Engineer: The target is a RelE/ParE family toxin from a Nannocystis type II toxin-antitoxin system: MHKLFFTLEARADLRGARSWCRTAYPNEYPRFCQIFADAFEEIAESPLRWAPWRAPDYRRRLLPPYPYAIVYHLAADHVLIDAILHQRQDPTRRFPP

The starting binder is a nanobody, numbered sequentially along its chain: QVKLEESGGGSVQAGGSLRLSCAASGHIFGLLSSGWFRQVPGKEREGVARIRKSTGRTWYADSVRDRFTISQDNAKNTVYLQMNSLKLEDTAIYYCTLVYFDFESETGPTDVWGQGTQVTVSS

Here is the predicted structure of the unmutated complex.
Amino acid sequence: MHKLFFTLEARADLRGARSWCRTAYPNEYPRFCQIFADAFEEIAESPLRWAPWRAPDYRRRLLPPYPYAIVYHLAADHVLIDAILHQRQDPTRRFPP
Amino acid sequence: QVKLEESGGGSVQAGGSLRLSCAASGHIFGLLSSGWFRQVPGKEREGVARIRKSTGRTWYADSVRDRFTISQDNAKNTVYLQMNSLKLEDTAIYYCTLVYFDFESETGPTDVWGQGTQVTVSS
Repeated sequence: MHKLFFTLEARADLRGARSWCRTAYPNEYPRFCQIFADAFEEIAESPLRWAPWRAPDYRRRLLPPYPYAIVYHLAADHVLIDAILHQRQDPTRRFPP
Repeated sequence: QVKLEESGGGSVQAGGSLRLSCAASGHIFGLLSSGWFRQVPGKEREGVARIRKSTGRTWYADSVRDRFTISQDNAKNTVYLQMNSLKLEDTAIYYCTLVYFDFESETGPTDVWGQGTQVTVSS
């Protein structure tokens, strides 16, 4: 199992997503948090399981039923979570094709 | 802020059974796994059993395999350890642990430990 680290941008993304869910859909908030926690654990365990998405080494994991994706990359001995993107966001600014 | 309260410990004769419970107080979002450790005074803590929340996959120490069963009740935030066919060697302080993703700190997985409950097996 690899160690996980979060970029400052990913931490801000996650705070925003959680705040919005807690406010707009409070009954979904426990499930929302659990989906992310499980996904982070799975990424740390099997970082190559989800396909490459953007250069140089970004991978993307979708999180149905929620409209979010986890963007990450595998370094030599750890996983860096780079972003939590909403599907309506244009990723090109942060992750050029 | 998460606190664990173990219960169900006590004294029992060899061959008997006990069921330990560990209830979490406070709000836990992102529980990853639950487990039990034990410690004999003067020795290091050893892992006894663990269960992964997402899959229900279990792990047991060889010394307790087929005698102990870990389970969880997700609705009650409670983990159990059913201990059957108890031996003198099972005498120890039993601690429950939870590993959860601490979203309040955004530091990733964090563990929390109970205060422990004594199990004493006598012949």

How does it sit?

Analyst: Mainly against the target's helices. CDR1 lies along target Y29 to E41, CDR2 reaches target Q34, E41 and E45, and CDR3 covers a hydrophobic patch flanked by arginines. All structures and changes in binding here come from computational predictions, not measurements.

Engineer: Take F29Y+L31Y in the binder's CDR1. F29 packs against target Y29, P30 and C33, and L31's backbone hydrogen-bonds to target Q34.

Analyst: The predicted effect is negative. Both tyrosines keep those contacts, which leaves the loss unexplained.

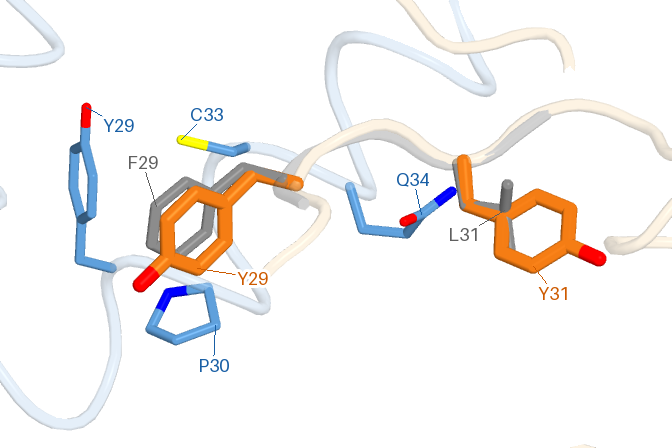
F29Y+L31Y near target Y29, P30, C33 and Q34, with old side chains gray, new ones orange and target residues blue. Here and below, any dashes link polar atoms that lie close in one sampled model; the text goes by what most predictions agree on, which may be fewer bonds.

Engineer: What about G30L+R52I? G30 grazes target C33, Q34 and A37, while R52, in CDR2, forms salt bridges with target E41 and E45.

Analyst: It is predicted to be severely damaging, with no reliable pose. Isoleucine cannot pair with glutamates, though either mutation could be responsible.

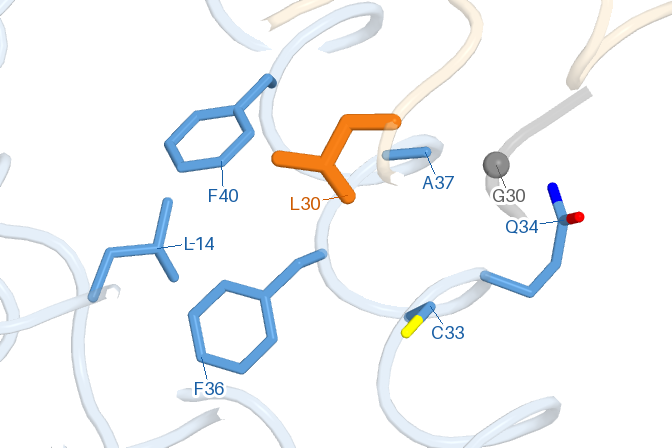
G30L near target C33, Q34 and A37.

Engineer: G30A+E104N changes the same glycine and CDR3's salt bridge to target R18.

Analyst: The predicted effect is negative, and the binder's placement becomes uncertain. Losing the charge pair may contribute.

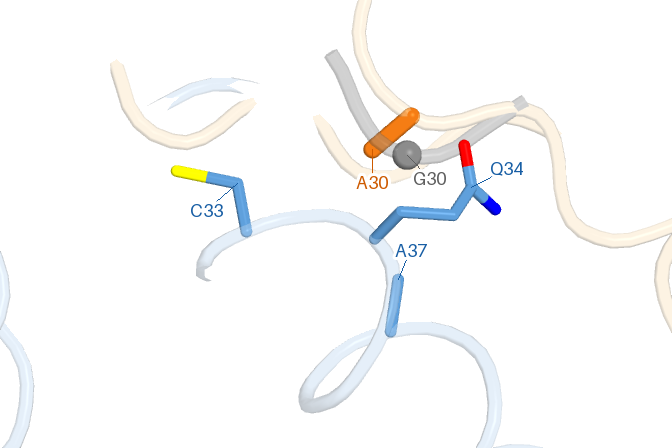
G30A beside target C33, Q34 and A37.

Engineer: R52N+E104L replaces the partners of target E41, E45 and R18 together.

Analyst: That is predicted to be very damaging. No convincing pose emerges, plausibly because neutral side chains cannot maintain either set of salt bridges.

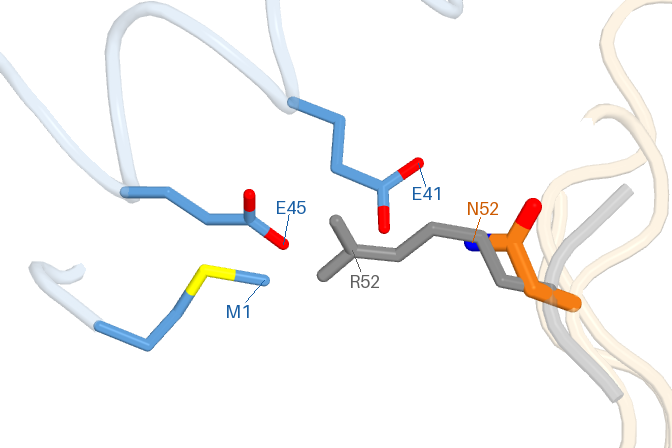
R52N near target E41 and E45.

Engineer: And F29Y+E106G? F29 rests on target Y29, P30 and C33; E106, in CDR3, touches target R11 and pairs with target R15.

Analyst: This is predicted to be tolerated, without displacing the running best. The tyrosine packs as before, while G106 only brushes target F6 and R11, so the R15 salt bridge seems dispensable.

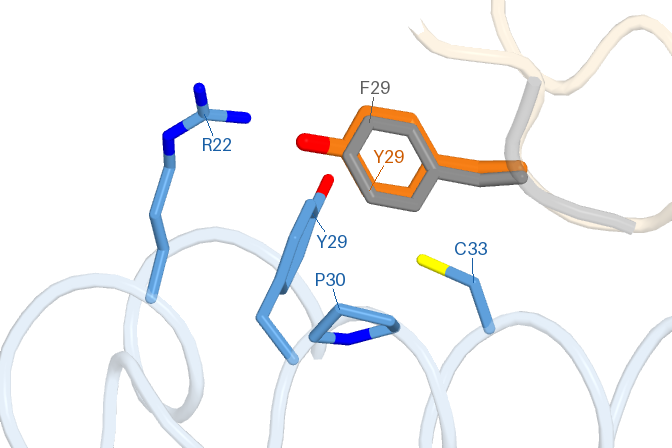
F29Y with target R22, Y29, P30 and C33.

Engineer: In L32Y+K53S, CDR1's L32 starts against target A37 and E41, and CDR2's K53 against target Q34.

Analyst: The predicted effect is strongly negative, with no dependable pose. Tyrosine might crowd the helix, or serine might be too short to reach it.

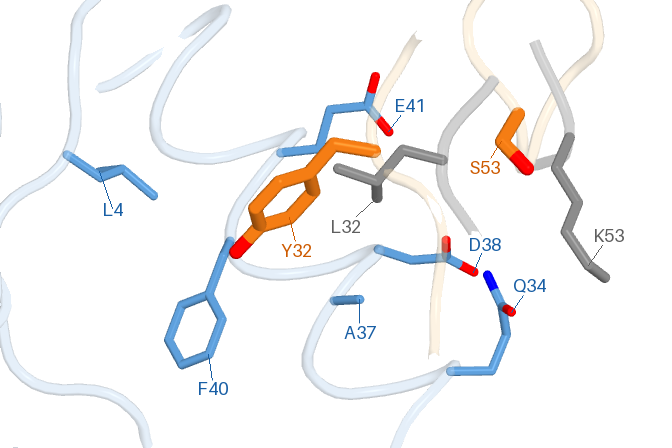
L32Y+K53S near target Q34, A37, D38 and E41.

Engineer: How does G30D+K53D fare? Both original residues sit by target Q34.

Analyst: It is predicted to be highly damaging and yields no trustworthy pose. The added negative charge may be repelled by target D38 and E41.

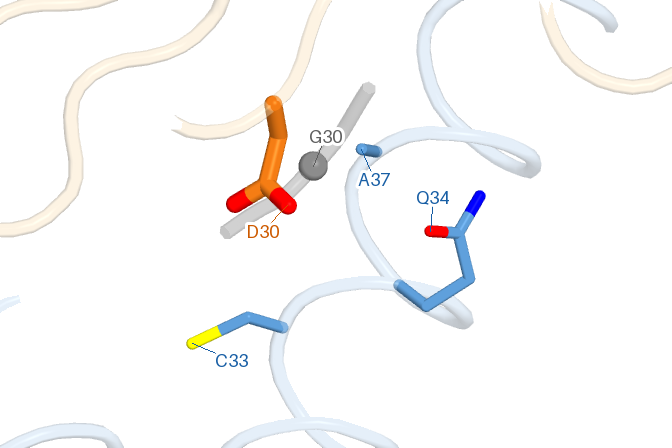
G30D beside target C33, Q34 and A37.

Engineer: Consider L32V+F103V. L32 meets target A37 and E41. CDR3's F103 packs against target L14, R18, C33, F36 and A37, and its backbone hydrogen-bonds to that arginine.

Analyst: A large negative effect is predicted, and the pose is unresolved. Both side chains shrink, and valine probably cannot fill the ring's space.

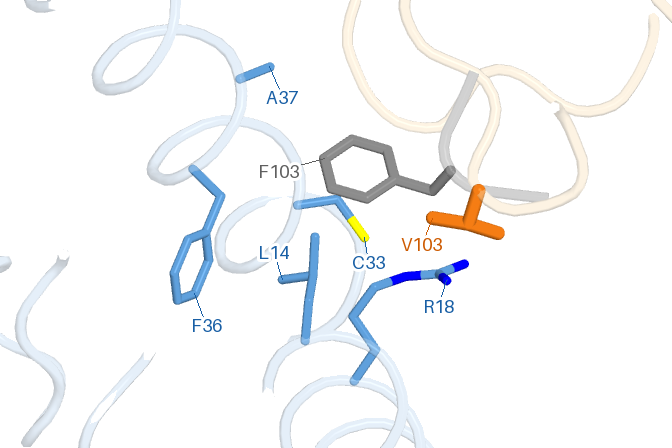
F103V by target L14, R18, C33, F36 and A37, with the variant laid onto the earlier design's pose.

Engineer: F29Y+T107S combines the ring on target Y29, P30 and C33 with a CDR3 threonine that lacks a steady contact.

Analyst: The predicted effect is neutral, so the starting design stays. The tyrosine keeps its packing and serine finds no lasting partner. With F29Y accepted in two pairings, L31Y looks the likelier cause of the earlier loss.

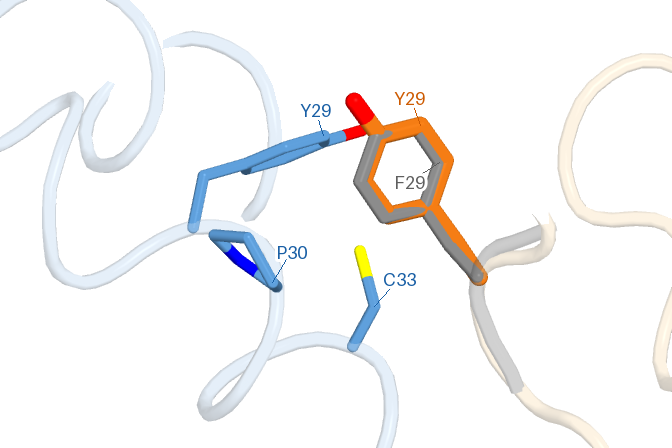
F29Y against target Y29, P30 and C33.

Engineer: What of L32R+F101M? L32 touches target A37 and E41, and CDR3's F101 sits on target F6, A37 and F40.

Analyst: The pair is predicted to be very damaging, leaving no credible pose. Arginine may suit leucine's packing site poorly despite the nearby acids, but the mutations cannot be separated here.

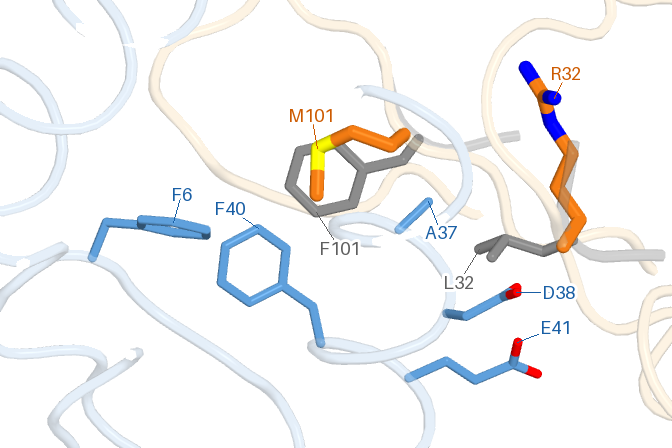
L32R+F101M near target F6, A37, D38, F40 and E41.

Engineer: F101I alone changes that ring on target F6, A37 and F40.

Analyst: Its predicted effect is sharply negative, with no reliable placement. Hydrophobicity is apparently not enough: short, beta-branched isoleucine may be the wrong shape.

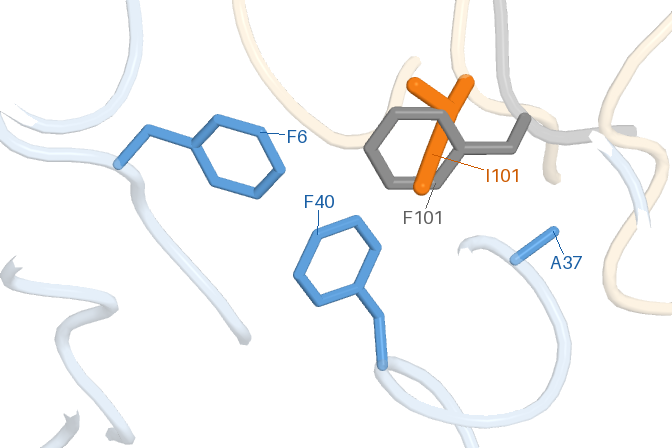
F101I with target F6, A37 and F40.

Engineer: And G30Y, at the glycine skimming target C33, Q34 and A37?

Analyst: It is predicted to be advantageous and becomes the running best. Y30 packs on target C33, while binder F29 loses its packing. Binder S33 gains a hydrogen bond to target E41, and binder R50 gains salt bridges to target E41 and E45. The ring seems to reseat the binder on the helix.

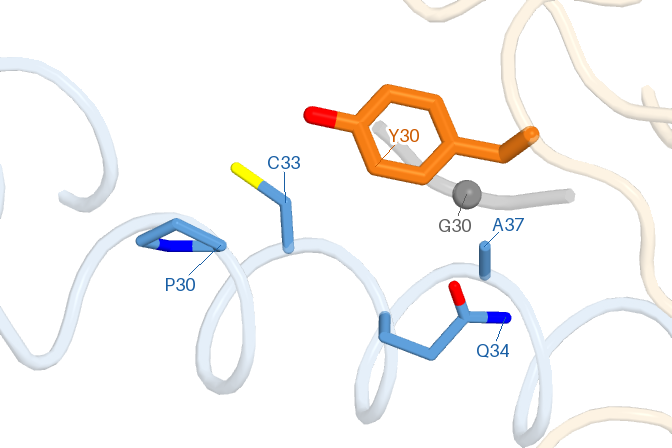
G30Y near target P30, C33, Q34 and A37.

Engineer: With Y30 carried forward, take V99L+T107L in CDR3. V99 contacts target M1 and E41, and T107 now touches target F5.

Analyst: The predicted effect is strongly negative, and no firm pose is found. Either leucine could be crowding the interface.

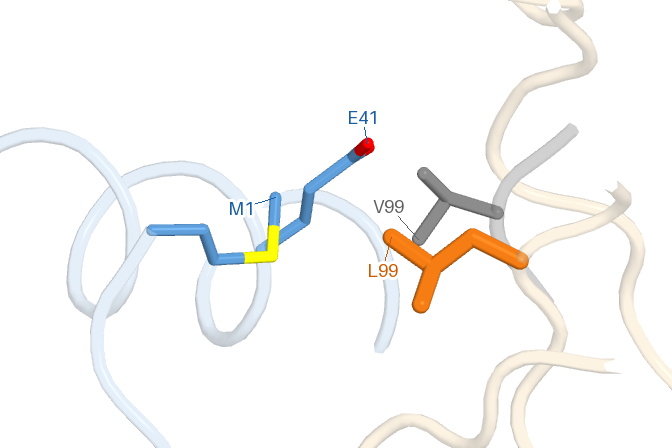
V99L beside target M1 and E41.

Engineer: Y30G+V99L changes the ring on target C33 and the valine by target M1 and E41.

Analyst: This is predicted to be severely damaging, again without a dependable pose. It gives up the beneficial tyrosine, and the shared V99L suggests that position dislikes a longer side chain.

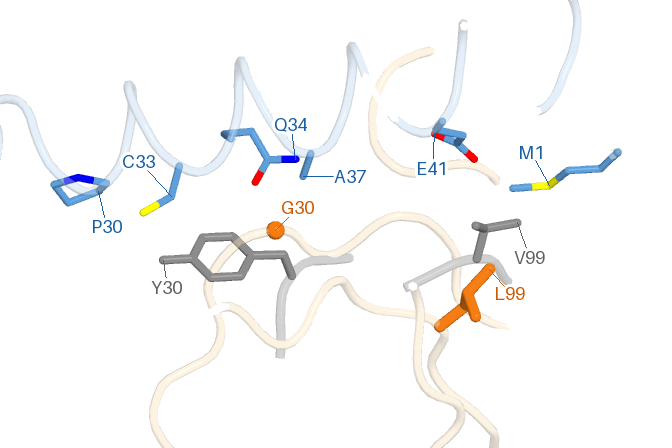
Y30G+V99L near target M1, C33, A37 and E41.

Engineer: What about L31F+F103S? L31 now only grazes target Q34, while F103 lies among target L14, R18, C33, F36 and A37.

Analyst: The prediction is a large negative effect and an uncertain pose. Small, polar serine would leave that hydrophobic site unfilled, although L31F may share the blame.

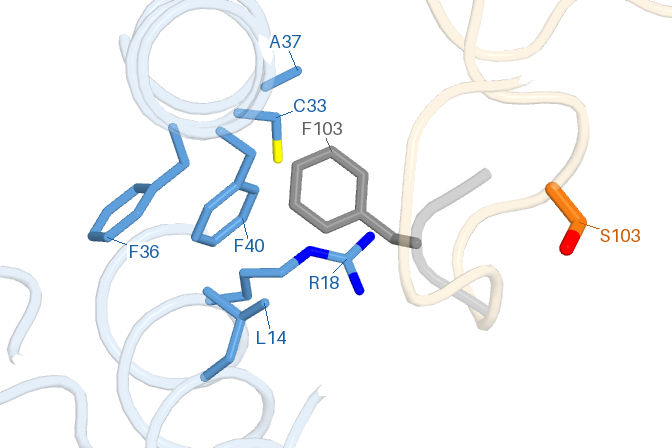
F103S by target L14, R18, C33, F36 and A37, with the variant laid onto the earlier design's pose.

Engineer: How about F101M alone, at the ring contacting target F6, A37 and F40?

Analyst: It is predicted to be tolerated, and the running best keeps F101. Methionine holds the same contacts, and binder P109 gains target M1 and L4. An unbranched, flexible chain may fit where isoleucine cannot. That casts suspicion on L32R earlier, though that variant lacked Y30.

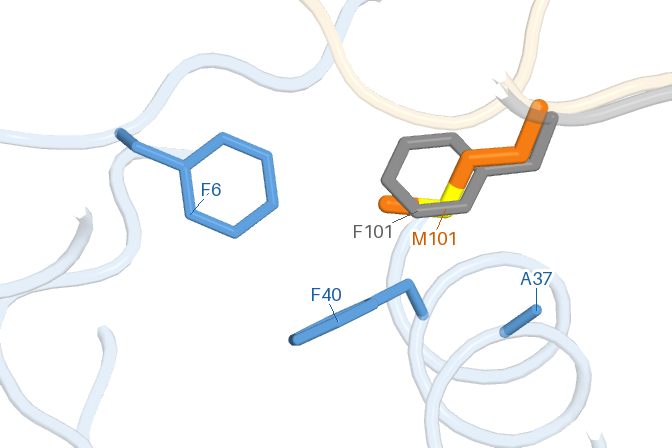
F101M against target F6, A37 and F40.

Engineer: Y30G+L31F alters the neighbors touching target C33 and Q34.

Analyst: Its predicted effect is heavily negative, with no convincing pose. Losing Y30 probably contributes, and every variant with an aromatic at binder position 31 has fared worse.

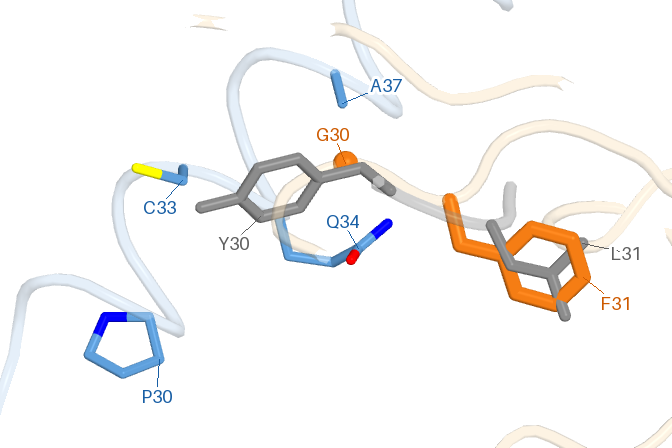
Y30G+L31F near target P30, C33, Q34 and A37.

Engineer: Take Y100R+P109F in CDR3. Y100 has no consistent contact, and P109 packs on target F40 and E41.

Analyst: The predicted effect is positive, making this the running best. R100 has no steady partner, but F109 spans target M1, L4, F40, E41 and A44. That wider coverage is the likely benefit, though it is not isolated.

Elsewhere, binder L32 gains target D38 and binder S33 gains a backbone hydrogen bond to target E41. Binder R52 loses its salt bridge to that glutamate and nears the like-charged target R49. Binder S54 loses its hydrogen bond to target D38, and binder V99 leaves target M1.

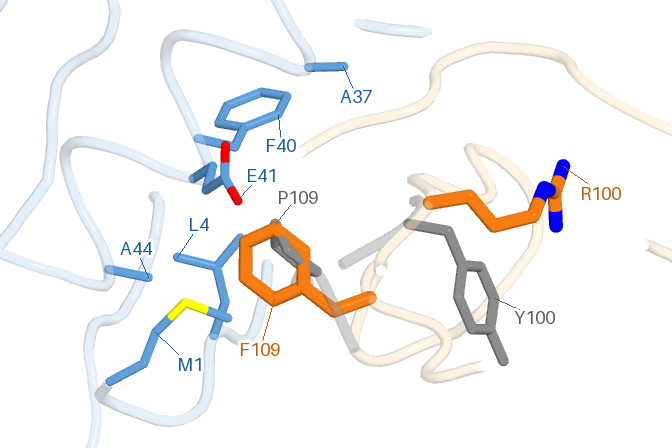
Y100R+P109F with target M1, L4, F40, E41 and A44.

Engineer: Building on that, what of D102N+T107L? In CDR3, D102 has no stable contact and T107 touches target F5.

Analyst: The pair is predicted to be advantageous and is carried forward. N102 has no steady partner either, while L107 packs against target F6, R11 and L14, and binder F103 picks up target A37. Leucine probably extends the hydrophobic contact, though removing a charge may also help. This further implicates V99L in the earlier pairing with T107L.

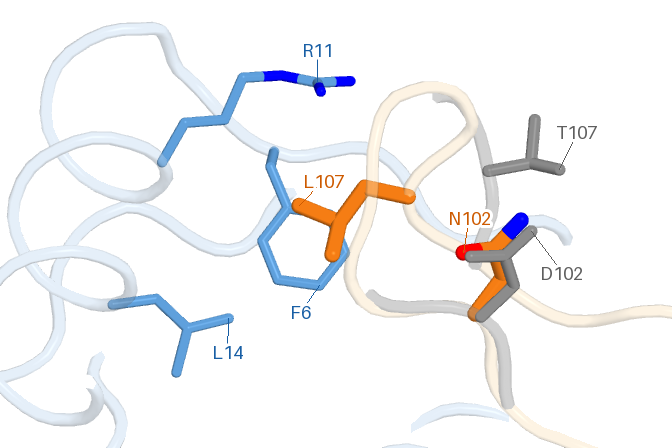
D102N+T107L near target F6, R11 and L14, with the old binder laid onto the new pose.

Engineer: Which design is best overall?

Analyst: The one with G30Y+Y100R+D102N+T107L+P109F, which has a confidently modelled interface and is predicted to be far better than the start: QVKLEESGGGSVQAGGSLRLSCAASGHIFYLLSSGWFRQVPGKEREGVARIRKSTGRTWYADSVRDRFTISQDNAKNTVYLQMNSLKLEDTAIYYCTLVRFNFESELGFTDVWGQGTQVTVSS

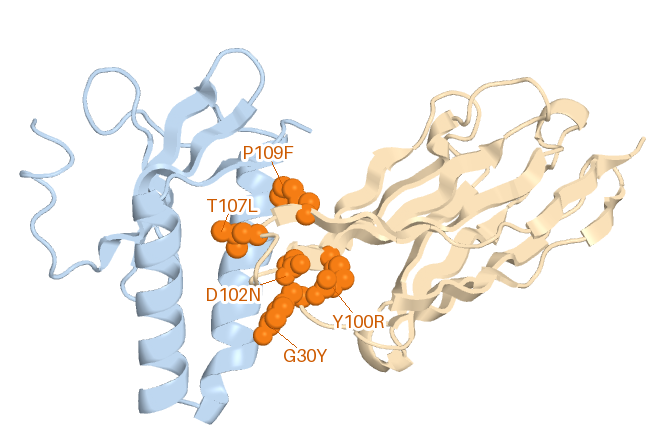
The final complex, with the target pale blue, the binder pale orange and side chains that differ from the start as orange spheres.

Engineer: So what does this target want from a binder?

Analyst: The predictions favor broad hydrophobic coverage from CDR3: F101 or methionine on target F6, A37 and F40; F103 among target L14, C33 and F36; L107 by target F6, R11 and L14; and F109 across target L4, F40 and A44. In CDR1 they favor Y30 against target C33 and L32 on target A37.

Around that core, the favored design pairs binder R50 with target E45, binder R52 with target E42 and E45, and binder E104 with target R18, while binder S33 hydrogen-bonds to target E41.

The predictions argue against isoleucine at binder 101. More tentatively, since the evidence comes from paired mutations, they disfavor shrinking F103, replacing L32, aromatics at 31, leucine at 99, acids at 30 and 53, and neutralizing R52 or E104.